Designing a minibinder for an NYN domain-containing protein

The target is an NYN domain-containing protein, and the sequence used may be one domain of it.

Target sequence: MTNEPVTMFKQRMGIFVDVQNMFYSAKALHQSKIDYSKLLQAAVENRDLIRAVAYAVHKPDVDQSGFTDALKRLGYEIKTKELRLRPDGTAKGDWDMGIAIDTIAIAPKLDTIVLVSGDGDFVPLVEMLKAHGCRVEVVSFRKSTAVELVEASTKYTAIEESMLFKEKKFAKNDTNS

Starting binder sequence, 63 residues: RRRFRRLLELYSAGDYDEARRLGRRWSREPDDDDDDEEIRDLAKLIAEWAEIAAKRARRREDQ

Predicted starting complex, target first:
Amino acid sequence: MTNEPVTMFKQRMGIFVDVQNMFYSAKALHQSKIDYSKLLQAAVENRDLIRAVAYAVHKPDVDQSGFTDALKRLGYEIKTKELRLRPDGTAKGDWDMGIAIDTIAIAPKLDTIVLVSGDGDFVPLVEMLKAHGCRVEVVSFRKSTAVELVEASTKYTAIEESMLFKEKKFAKNDTNS
Amino acid sequence: RRRFRRLLELYSAGDYDEARRLGRRWSREPDDDDDDEEIRDLAKLIAEWAEIAAKRARRREDQ
């Protein structure tokens, strides 16, 4: 949408998706899968998409190739780390530091960073990126999002049913991340 | 993780000289943390950001 010569004012933006947070939120709240094509469209709007990165945790014995291939076709870079189980049965494998490093490193090339996560542990990162001069937008499920993260964001967008696949088989154990 | 959070807090509060100083130091000092290499990379980046921010702030004071 333009009514003038292409200007330097079009926001350069990047999207950084905390896949594990989104997967568990979507499952817990809606027993659904996110339609990442619609999420991408809603987040990018009329802006210049410089990077799209999805941060996934690979679980042994779980085939995620269909999911990751679909994201790659949408233009997402995929970063994967292995899920590790601790002796107490809890899982270790989050991307908090990796997302922080990537967003800080690329921030000089962006006007807007879109963080797709509801995890309140990201509040300090959001505040630092804003202090640097970026707009930091957050996209997540409202009910599973820390209030402090919403308040820290430049703009908050709730994931609604229009961004979810409406398949009745999701509630079964045959879904991928 | 303490180092990461400390640097973010300093930078966000506008304490750029301290963020630069600690960021440079911690980028060179290994820590007992599973994510030590990543944290040291981040400290280096934050120190670079803080240096730029400090110069910008001094320019505004001179104007």

The structures shown here and the binding effects described are all computed from structure-based predictions; none has been measured.

Round 1. Q: Take Asp41Glu and Trp49Val, both in the binder's helix 3, and compare this variant with the parent sequence. Which is predicted to bind the target more tightly?

A: The variant, by a large predicted margin, so both edits are carried forward. Asp41 had no steady target contact, while Glu41 packs against the target's Ile101. Trp49 covered Ile104, Ala107, Met128, Leu129 and His132, yet Val49 only grazes three of these. Elsewhere, binder Tyr11 gains a hydrogen bond to target His132, and binder Glu38 a salt bridge to target Lys81. Perhaps the smaller side chain at 49 lets its neighbors settle better, but the pair was tested together.

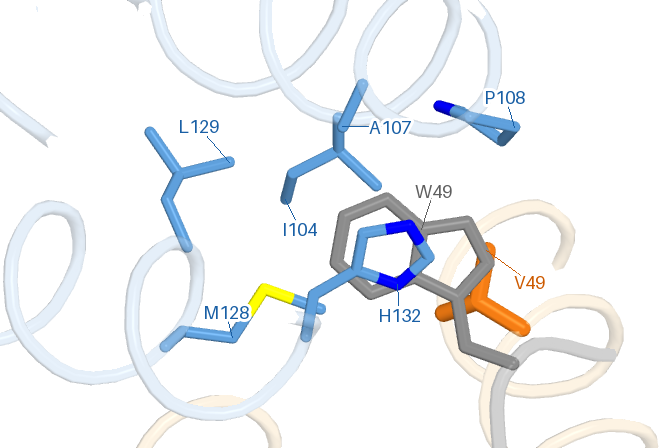
Close-up of Trp49Val, with the old side chain in gray, the new one in orange and target residues including Ile104, Met128 and His132 in blue. Here and below, any dashes link polar atoms that lie close in one sampled model; only those that persist from model to model count as bonds in the text.

Round 2. Q: What is the predicted binding outcome of Arg1Gln, in the binder's leading loop, together with Glu38Gln in helix 3?

A: A reduction, so the parent sequence stays. Arg1 formed salt bridges with target Asp94 and Asp96 and packed on Met97, though it also sat near the like-charged Arg86. Gln1 only brushes Met97. Glu38 had paired with target Lys81; Gln38 keeps only the packing on Ile101. Both edits swap a charge for a neutral group, so lost charge pairing is a likely reason, with no way yet to divide the blame.

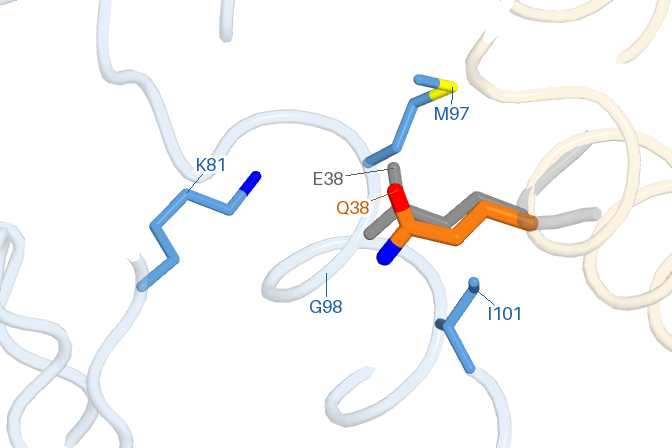
Close-up of Glu38Gln beside target residues Lys81, Met97 and Ile101.

Round 3. Q: Does pairing Phe4His, in helix 1, with the same Glu38Gln edit confer improved predicted recognition of the target?

A: No; predicted recognition is about the same, and the parent sequence is kept. Phe4 packed on target Met97 and Ala100, whereas His4 holds only Met97. Gln38 again gives up the salt bridge to Lys81 but still packs on Met97 and Ile101. The hydrogen bond from binder Tyr11 to target His132 also goes. The contacts do not explain why these losses cost so little here, but they do suggest that the charge at 38 is not indispensable.

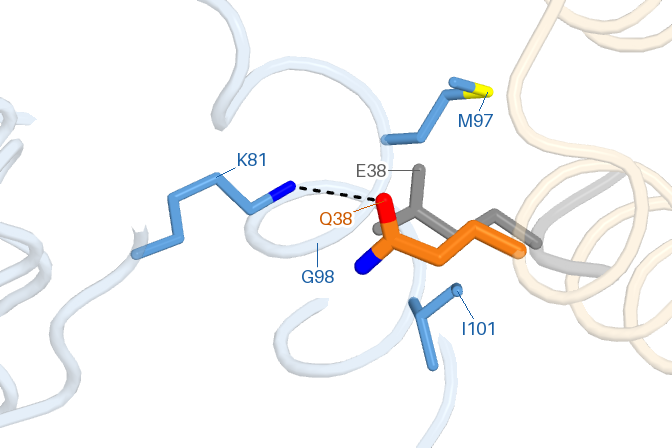
Close-up of Glu38Gln, the edit at this position in round 3, with target residues Lys81, Met97 and Ile101.

Round 4. Q: I hope you don't mind my asking, but do Arg5Thr in helix 1 and Ile46Lys in helix 3 reduce how well the binder is predicted to hold onto the target?

A: Yes, the predicted hold is greatly reduced, and neither edit is kept. In the parent sequence, Arg5 lightly touches target Pro124 and Ile46 lightly touches target Ile104. The variant has no reliable modelled placement, so its new contacts cannot be read. A plausible reason is that Lys46 brings a charge to a greasy neighborhood, though Arg5Thr may share responsibility.

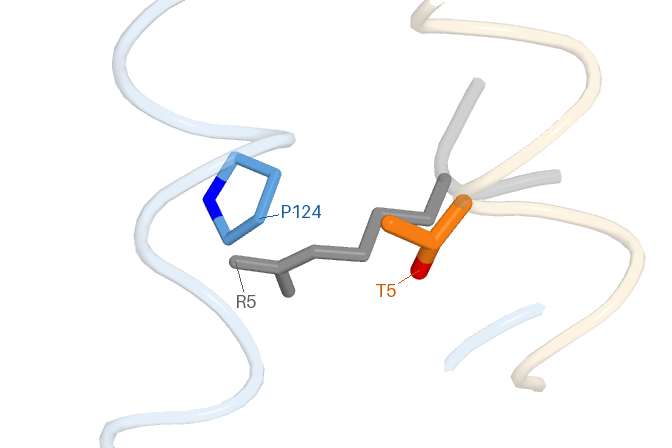
Close-up of Arg5Thr, laid onto the parent's pose, near target Pro124.

Round 5. Q: True or false: relative to the parent sequence, Phe4Arg in helix 1 with Leu42Ala in helix 3 is predicted to favor binding to the target.

A: False; it is predicted to disfavor binding strongly, and the parent sequence stands. Phe4 packs on target Met97 and Ala100, and Leu42 on Ala100 and Ile101. The edits put a charge in the first place and a much smaller side chain in the second, so a weakened hydrophobic contact is the likely reason. The model does not settle on a pose for the variant, and the two effects cannot be separated.

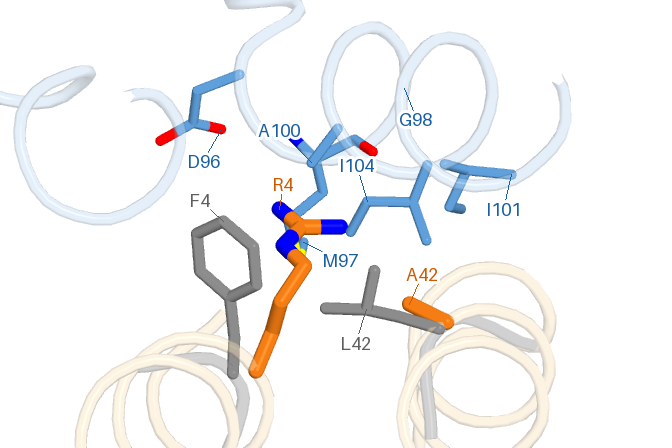
Close-up of Phe4Arg and Leu42Ala, laid onto the parent's pose, with target residues Met97, Ala100 and Ile101.

Round 6. Q: Compare the variant carrying Tyr11His, in helix 1, and Leu42Ile, in helix 3, with the parent sequence: which is predicted to bind more tightly?

A: The parent sequence, by a wide predicted margin, so it remains. Tyr11 packs on target Met128, Ala131 and His132 and hydrogen-bonds to His132; Leu42 packs on Ala100 and Ile101. The variant's position on the target is uncertain. Since Leu42Ile keeps both size and greasiness, the smaller, more polar His11 is the likelier problem, but this round does not prove it.

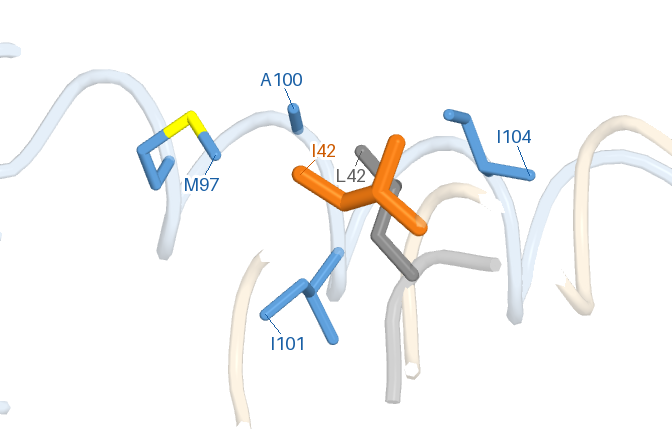
Close-up of Leu42Ile with target residues Ala100, Ile101 and Ile104.

Round 7. Q: What is the predicted binding outcome of Tyr11Trp in helix 1 with Glu38Asn in helix 3?

A: A large reduction; both edits are dropped. Trp11 is still aromatic, but it is bulkier than Tyr11 and lacks its hydroxyl, which may not suit the site around target Met128, Ala131 and His132. Asn38 is shorter than Glu38 and cannot supply the charge that pairs with target Lys81. With no dependable pose for the variant, the share of each edit stays open.

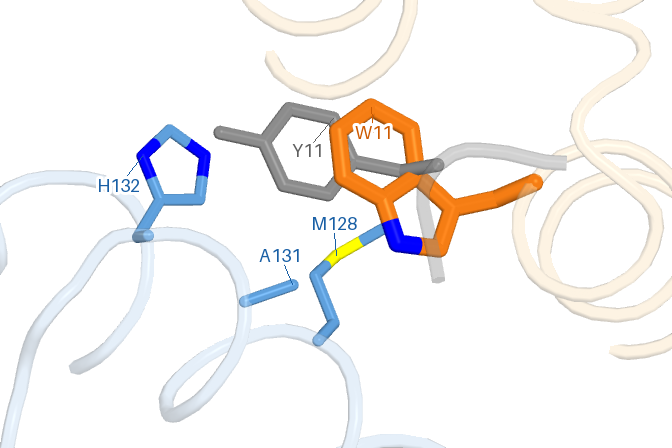
Close-up of Tyr11Trp beside target residues Met128, Ala131 and His132.

Round 8. Q: Does the combination of Leu8Ile, in helix 1, and Ile39Met, in helix 3, confer improved predicted recognition of the target?

A: No; predicted recognition is essentially unchanged, and the parent sequence stays. Ile8 packs on the same target residues as Leu8 did: Pro124, Leu125 and Met128. Met39, like Ile39, packs on target Met97. Swapping one greasy side chain for another of similar size probably explains the small effect, even though Tyr11 loses its contacts with target His132.

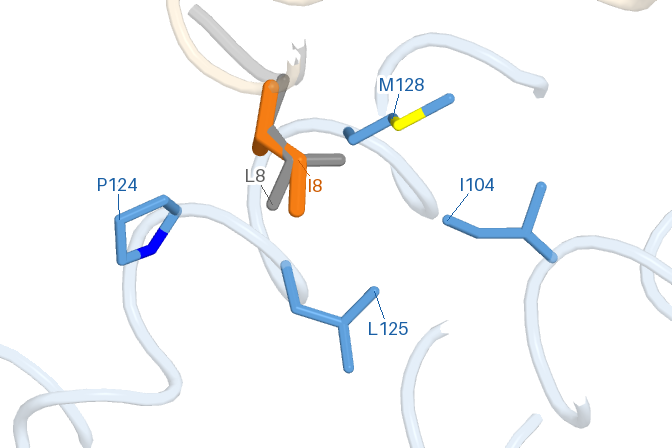
Close-up of Leu8Ile with target residues Pro124, Leu125 and Met128.

Round 9. Q: I hope you don't mind another such question, but do Phe4Leu and Leu8Asn, both in helix 1, reduce how well the binder is predicted to hold the target?

A: Yes, the predicted hold drops sharply, and the parent sequence is retained. Phe4 covers target Met97 and Ala100; Leu8 covers Pro124, Leu125 and Met128. Leu4 remains greasy, whereas Asn8 puts a polar group against a hydrophobic patch, so Asn8 is the stronger suspect. That is only an inference, as no trustworthy pose shows the new contacts.

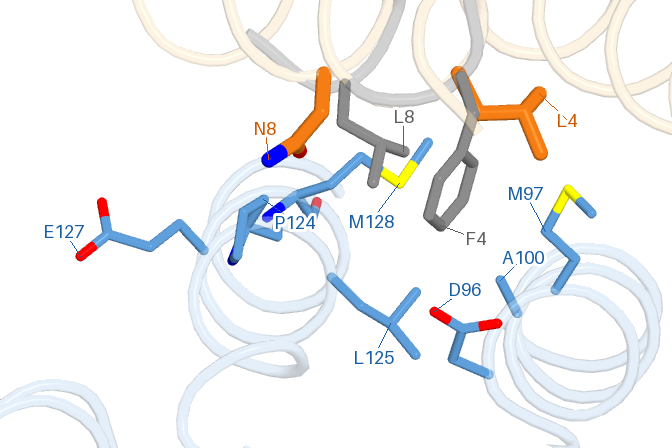
Close-up of Phe4Leu and Leu8Asn, laid onto the parent's pose, with target residues Met97, Ala100, Pro124 and Met128.

Round 10. Q: True or false: relative to the parent sequence, Arg1Asp in the leading loop and Tyr16Val in helix 2 are predicted to favor binding.

A: False; they are predicted to disfavor it strongly, and nothing is carried forward. Arg1 pairs with target Asp94 and Asp96, so Asp1 would set negative charge near negative charge, a likely source of repulsion. Tyr16 makes only slight contact with target Ala131, which says little about what Val16 costs. The variant's pose is too uncertain to check either idea.

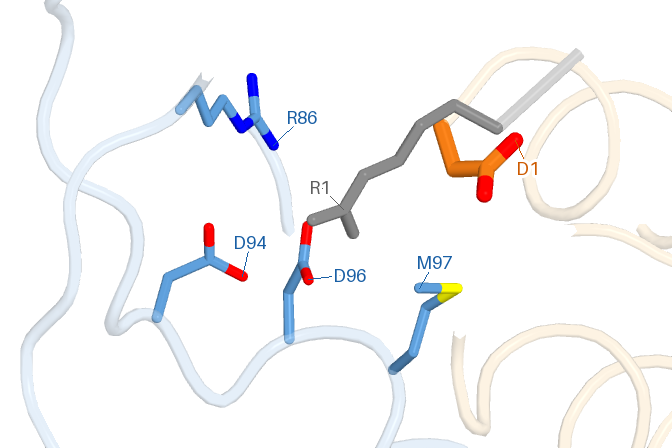
Close-up of Arg1Asp, laid onto the parent's pose, with target residues Arg86, Asp94 and Asp96.

Round 11. Q: Compare the variant with Leu8Phe, in helix 1, and Asp34Lys, in a loop, with the parent sequence: which is predicted to bind more tightly?

A: Neither; they look about equal by prediction, and the parent sequence stays. Phe8 packs on Pro124, Leu125 and Met128 of the target, just as Leu8 did. Asp34 had salt bridges to target Arg86 and Lys92, while Lys34 lies near the like-charged Arg84. The kept hydrophobic contact at 8 may offset that loss, along with a new hydrogen bond from Ser12 to the backbone of target Glu127.

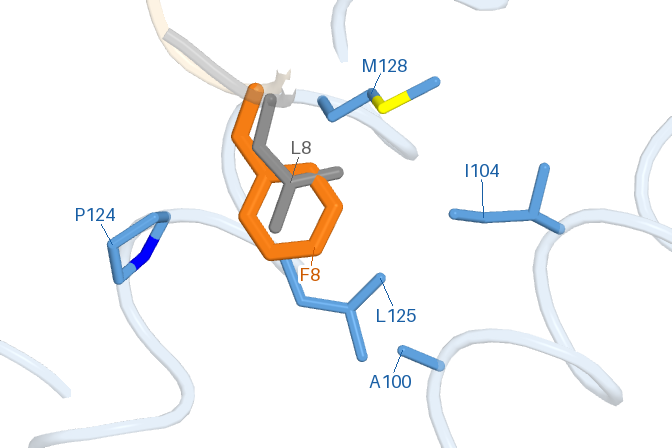
Close-up of Leu8Phe with target residues Pro124, Leu125 and Met128.

Round 12. Q: What is the predicted binding outcome of Tyr11Arg in helix 1 with Asp34Trp in the loop?

A: A large reduction, so the parent sequence is unchanged. Arg11 replaces an aromatic side chain that packs on target Met128, Ala131 and His132 with a charged one, a poor match for the greasy part of that site. Trp34 also gives up the negative charge that pairs with target Arg86 and Lys92. No firm pose emerges, and the edits were not tried apart.

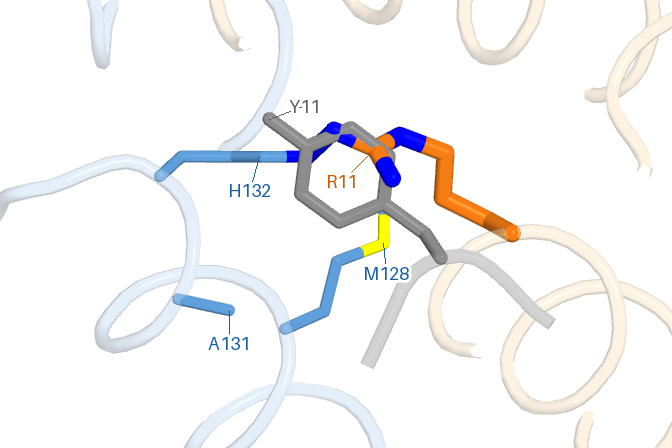
Close-up of Tyr11Arg with target residues Met128, Ala131 and His132.

Round 13. Q: Do Glu38Gly and Leu45Val, both in helix 3, confer improved predicted recognition of the target?

A: No, predicted recognition worsens, and the parent sequence is kept. Gly38 has no side chain to pair with target Lys81 and only skims Met97 and Ile101. Val45 still packs on the target, on Ile104 and Ala105 instead of Ile101 and Ala105. The emptied position 38 therefore looks the likelier cause, though the smaller Val45 could contribute.

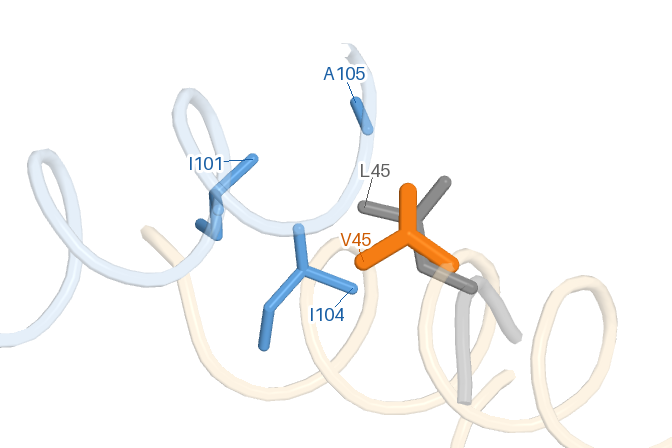
Close-up of Leu45Val with target residues Ile101, Ile104 and Ala105.

Round 14. Q: May I ask whether Leu8Gln and Tyr11Val, both in helix 1, reduce how well the binder is predicted to hold onto the target?

A: Yes, the predicted hold is greatly reduced, and both edits are set aside. Gln8 puts a polar group where Leu8 packed on target Pro124, Leu125 and Met128. Val11 is greasy but small, and it cannot make the hydrogen bond that Tyr11 makes to target His132. Either change could plausibly hurt, and the variant has no clear pose to decide between them.

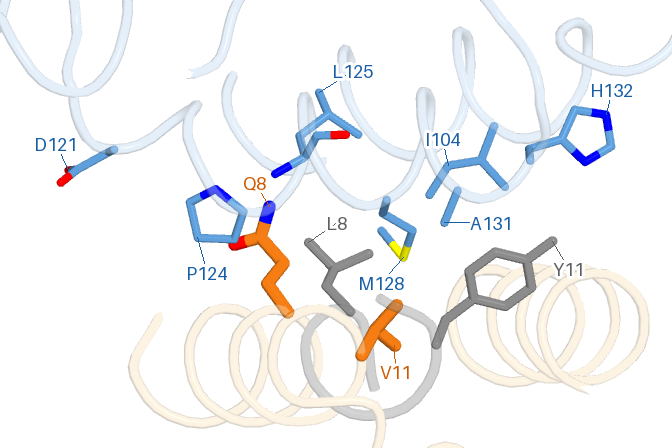
Close-up of Leu8Gln and Tyr11Val with target residues Pro124, Leu125, Met128 and His132.

Round 15. Q: True or false: relative to the parent sequence, Arg1Lys in the leading loop with Leu42Val in helix 3 is predicted to favor binding to the target.

A: True, plainly so, and both edits join the parent sequence. Lys1 keeps the positive charge and the packing on target Met97, but the modelled salt bridges to Asp94 and Asp96 are gone, as is the closeness to Arg86. Val42 packs on Met97 and Ile101 where Leu42 packed on Ala100 and Ile101. Both swaps preserve the character of the side chain, which may be why they are tolerated; the contacts do not show where the gain arises.

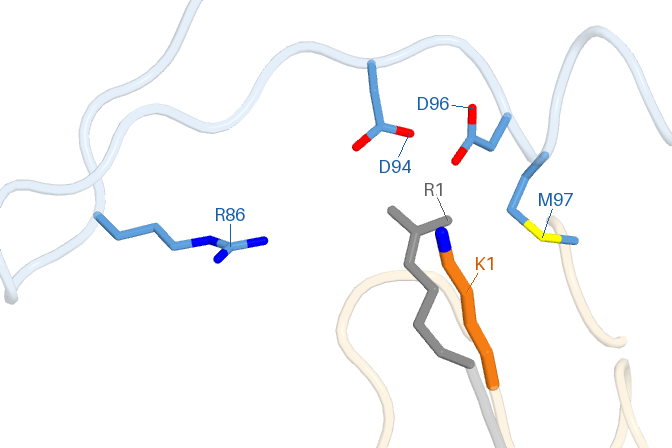
Close-up of Arg1Lys with target residues Arg86, Asp94, Asp96 and Met97.

Round 16. Q: Compare the variant carrying Tyr11Leu, in helix 1, and Ile52Leu, in helix 3, with the parent sequence: which is predicted to bind more tightly?

A: The parent sequence, by a large predicted margin, so it stays. Ile52 has no steady target contact, and its edit is mild. Leu11 keeps the greasiness of Tyr11 but loses the aromatic ring that packs on target Met128, Ala131 and His132. That loss is the likelier cause, though the variant's own contacts cannot be modelled with confidence.

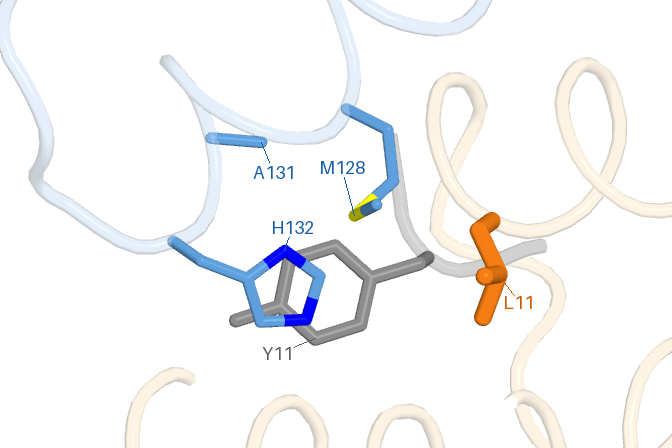
Close-up of Tyr11Leu with target residues Met128, Ala131 and His132.

Round 17. Q: What is the predicted binding outcome of Ser12Ala in helix 1 with Ile39Met in helix 3?

A: A plain improvement, and both edits are carried forward. Ser12's side chain had hydrogen-bonded to the backbone of target Met128; Ala12 instead packs on target Glu127. Met39 keeps the contact with target Met97. Around them, binder Leu45 gains packing on Ile104, and Ile46 on Met128. The contacts do not say which edit brings the gain, but the hydrogen bond from Ser12 is evidently not essential to the prediction.

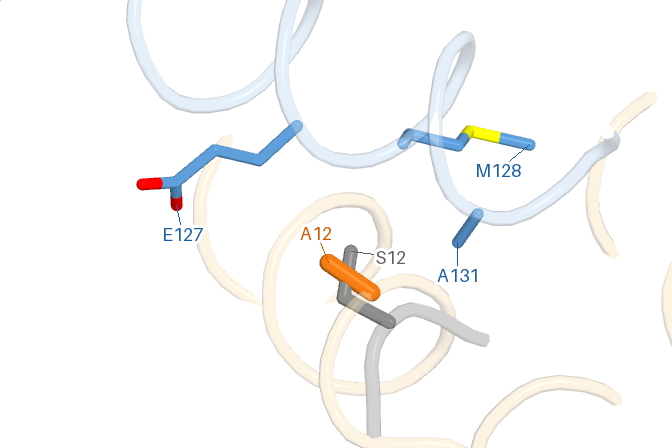
Close-up of Ser12Ala with target residues Glu127, Met128 and Ala131.

Round 18. Q: Do Val42Leu and Ile46Met, both in helix 3, confer improved predicted recognition of the target?

A: No; predicted recognition is about the same, and the parent sequence is kept. Leu42 packs on target Ile101 as Val42 did, and Met46 packs on Ile104 and Met128 as Ile46 did. Greasy side chains replace greasy side chains at both positions, which probably accounts for the even result.

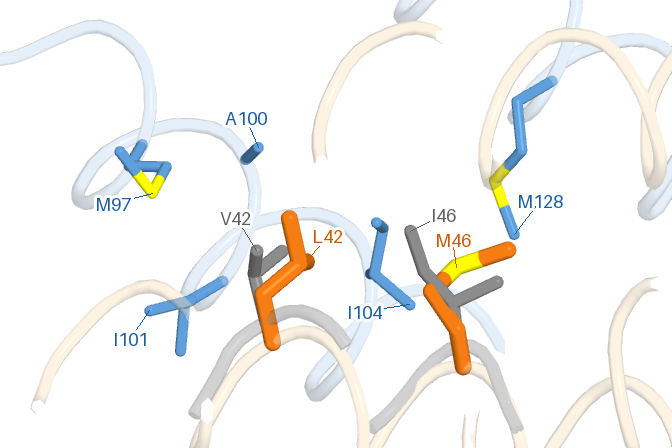
Close-up of Val42Leu and Ile46Met with target residues Ile101, Ile104 and Met128.

The overall best is therefore the parent sequence from round 17, which carries Arg1Lys, Ser12Ala, Ile39Met, Asp41Glu, Leu42Val and Trp49Val. It is predicted to bind far better than the starting design.

Final binder sequence: KRRFRRLLELYAAGDYDEARRLGRRWSREPDDDDDDEEMREVAKLIAEVAEIAAKRARRREDQ

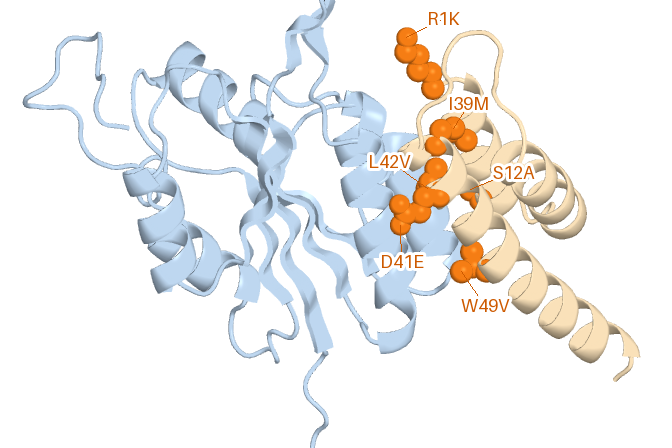
The whole final complex, with the target in pale blue, the binder in pale orange and the side chains that differ from the start as orange spheres.

What this target wants from a binder

The predictions favor a two-helix grip on a largely hydrophobic surface, with charges at its edges. In helix 1, position 11 is the most demanding: His, Trp, Arg, Val and Leu all accompany large predicted losses, so keep Tyr against target Met128, Ala131 and His132, remembering that each replacement came with a second edit. Position 8 wants a greasy side chain against Pro124, Leu125 and Met128; Leu, Ile and Phe serve about equally, while variants with Asn or Gln fare far worse. At position 4, Phe is the safe choice beside Met97 and Ala100. His is tolerated in one pairing, and the variants with Arg or Leu do badly, though their partners may be to blame.

In helix 3, positions 39, 42, 45 and 46 line the surface formed by Met97, Ile101, Ile104, Ala105 and Met128. Medium-sized greasy side chains suit them: Ile or Met at 39, Val or Leu at 42, Leu at 45, Ile or Met at 46. A charge at 46 or a mere Ala at 42 is best avoided. At position 49, the predictions favor Val over the bulky Trp, although Asp41Glu came with it.

At the edges, a positive residue at position 1 suits target Asp94 and Asp96, and a negative one there is a risk. Glu38 can pair with target Lys81; Gln may pass, but Gly looks too little. More contact is not always better: the predictions gain when Trp49 shrinks and when Ser12 gives up its hydrogen bond.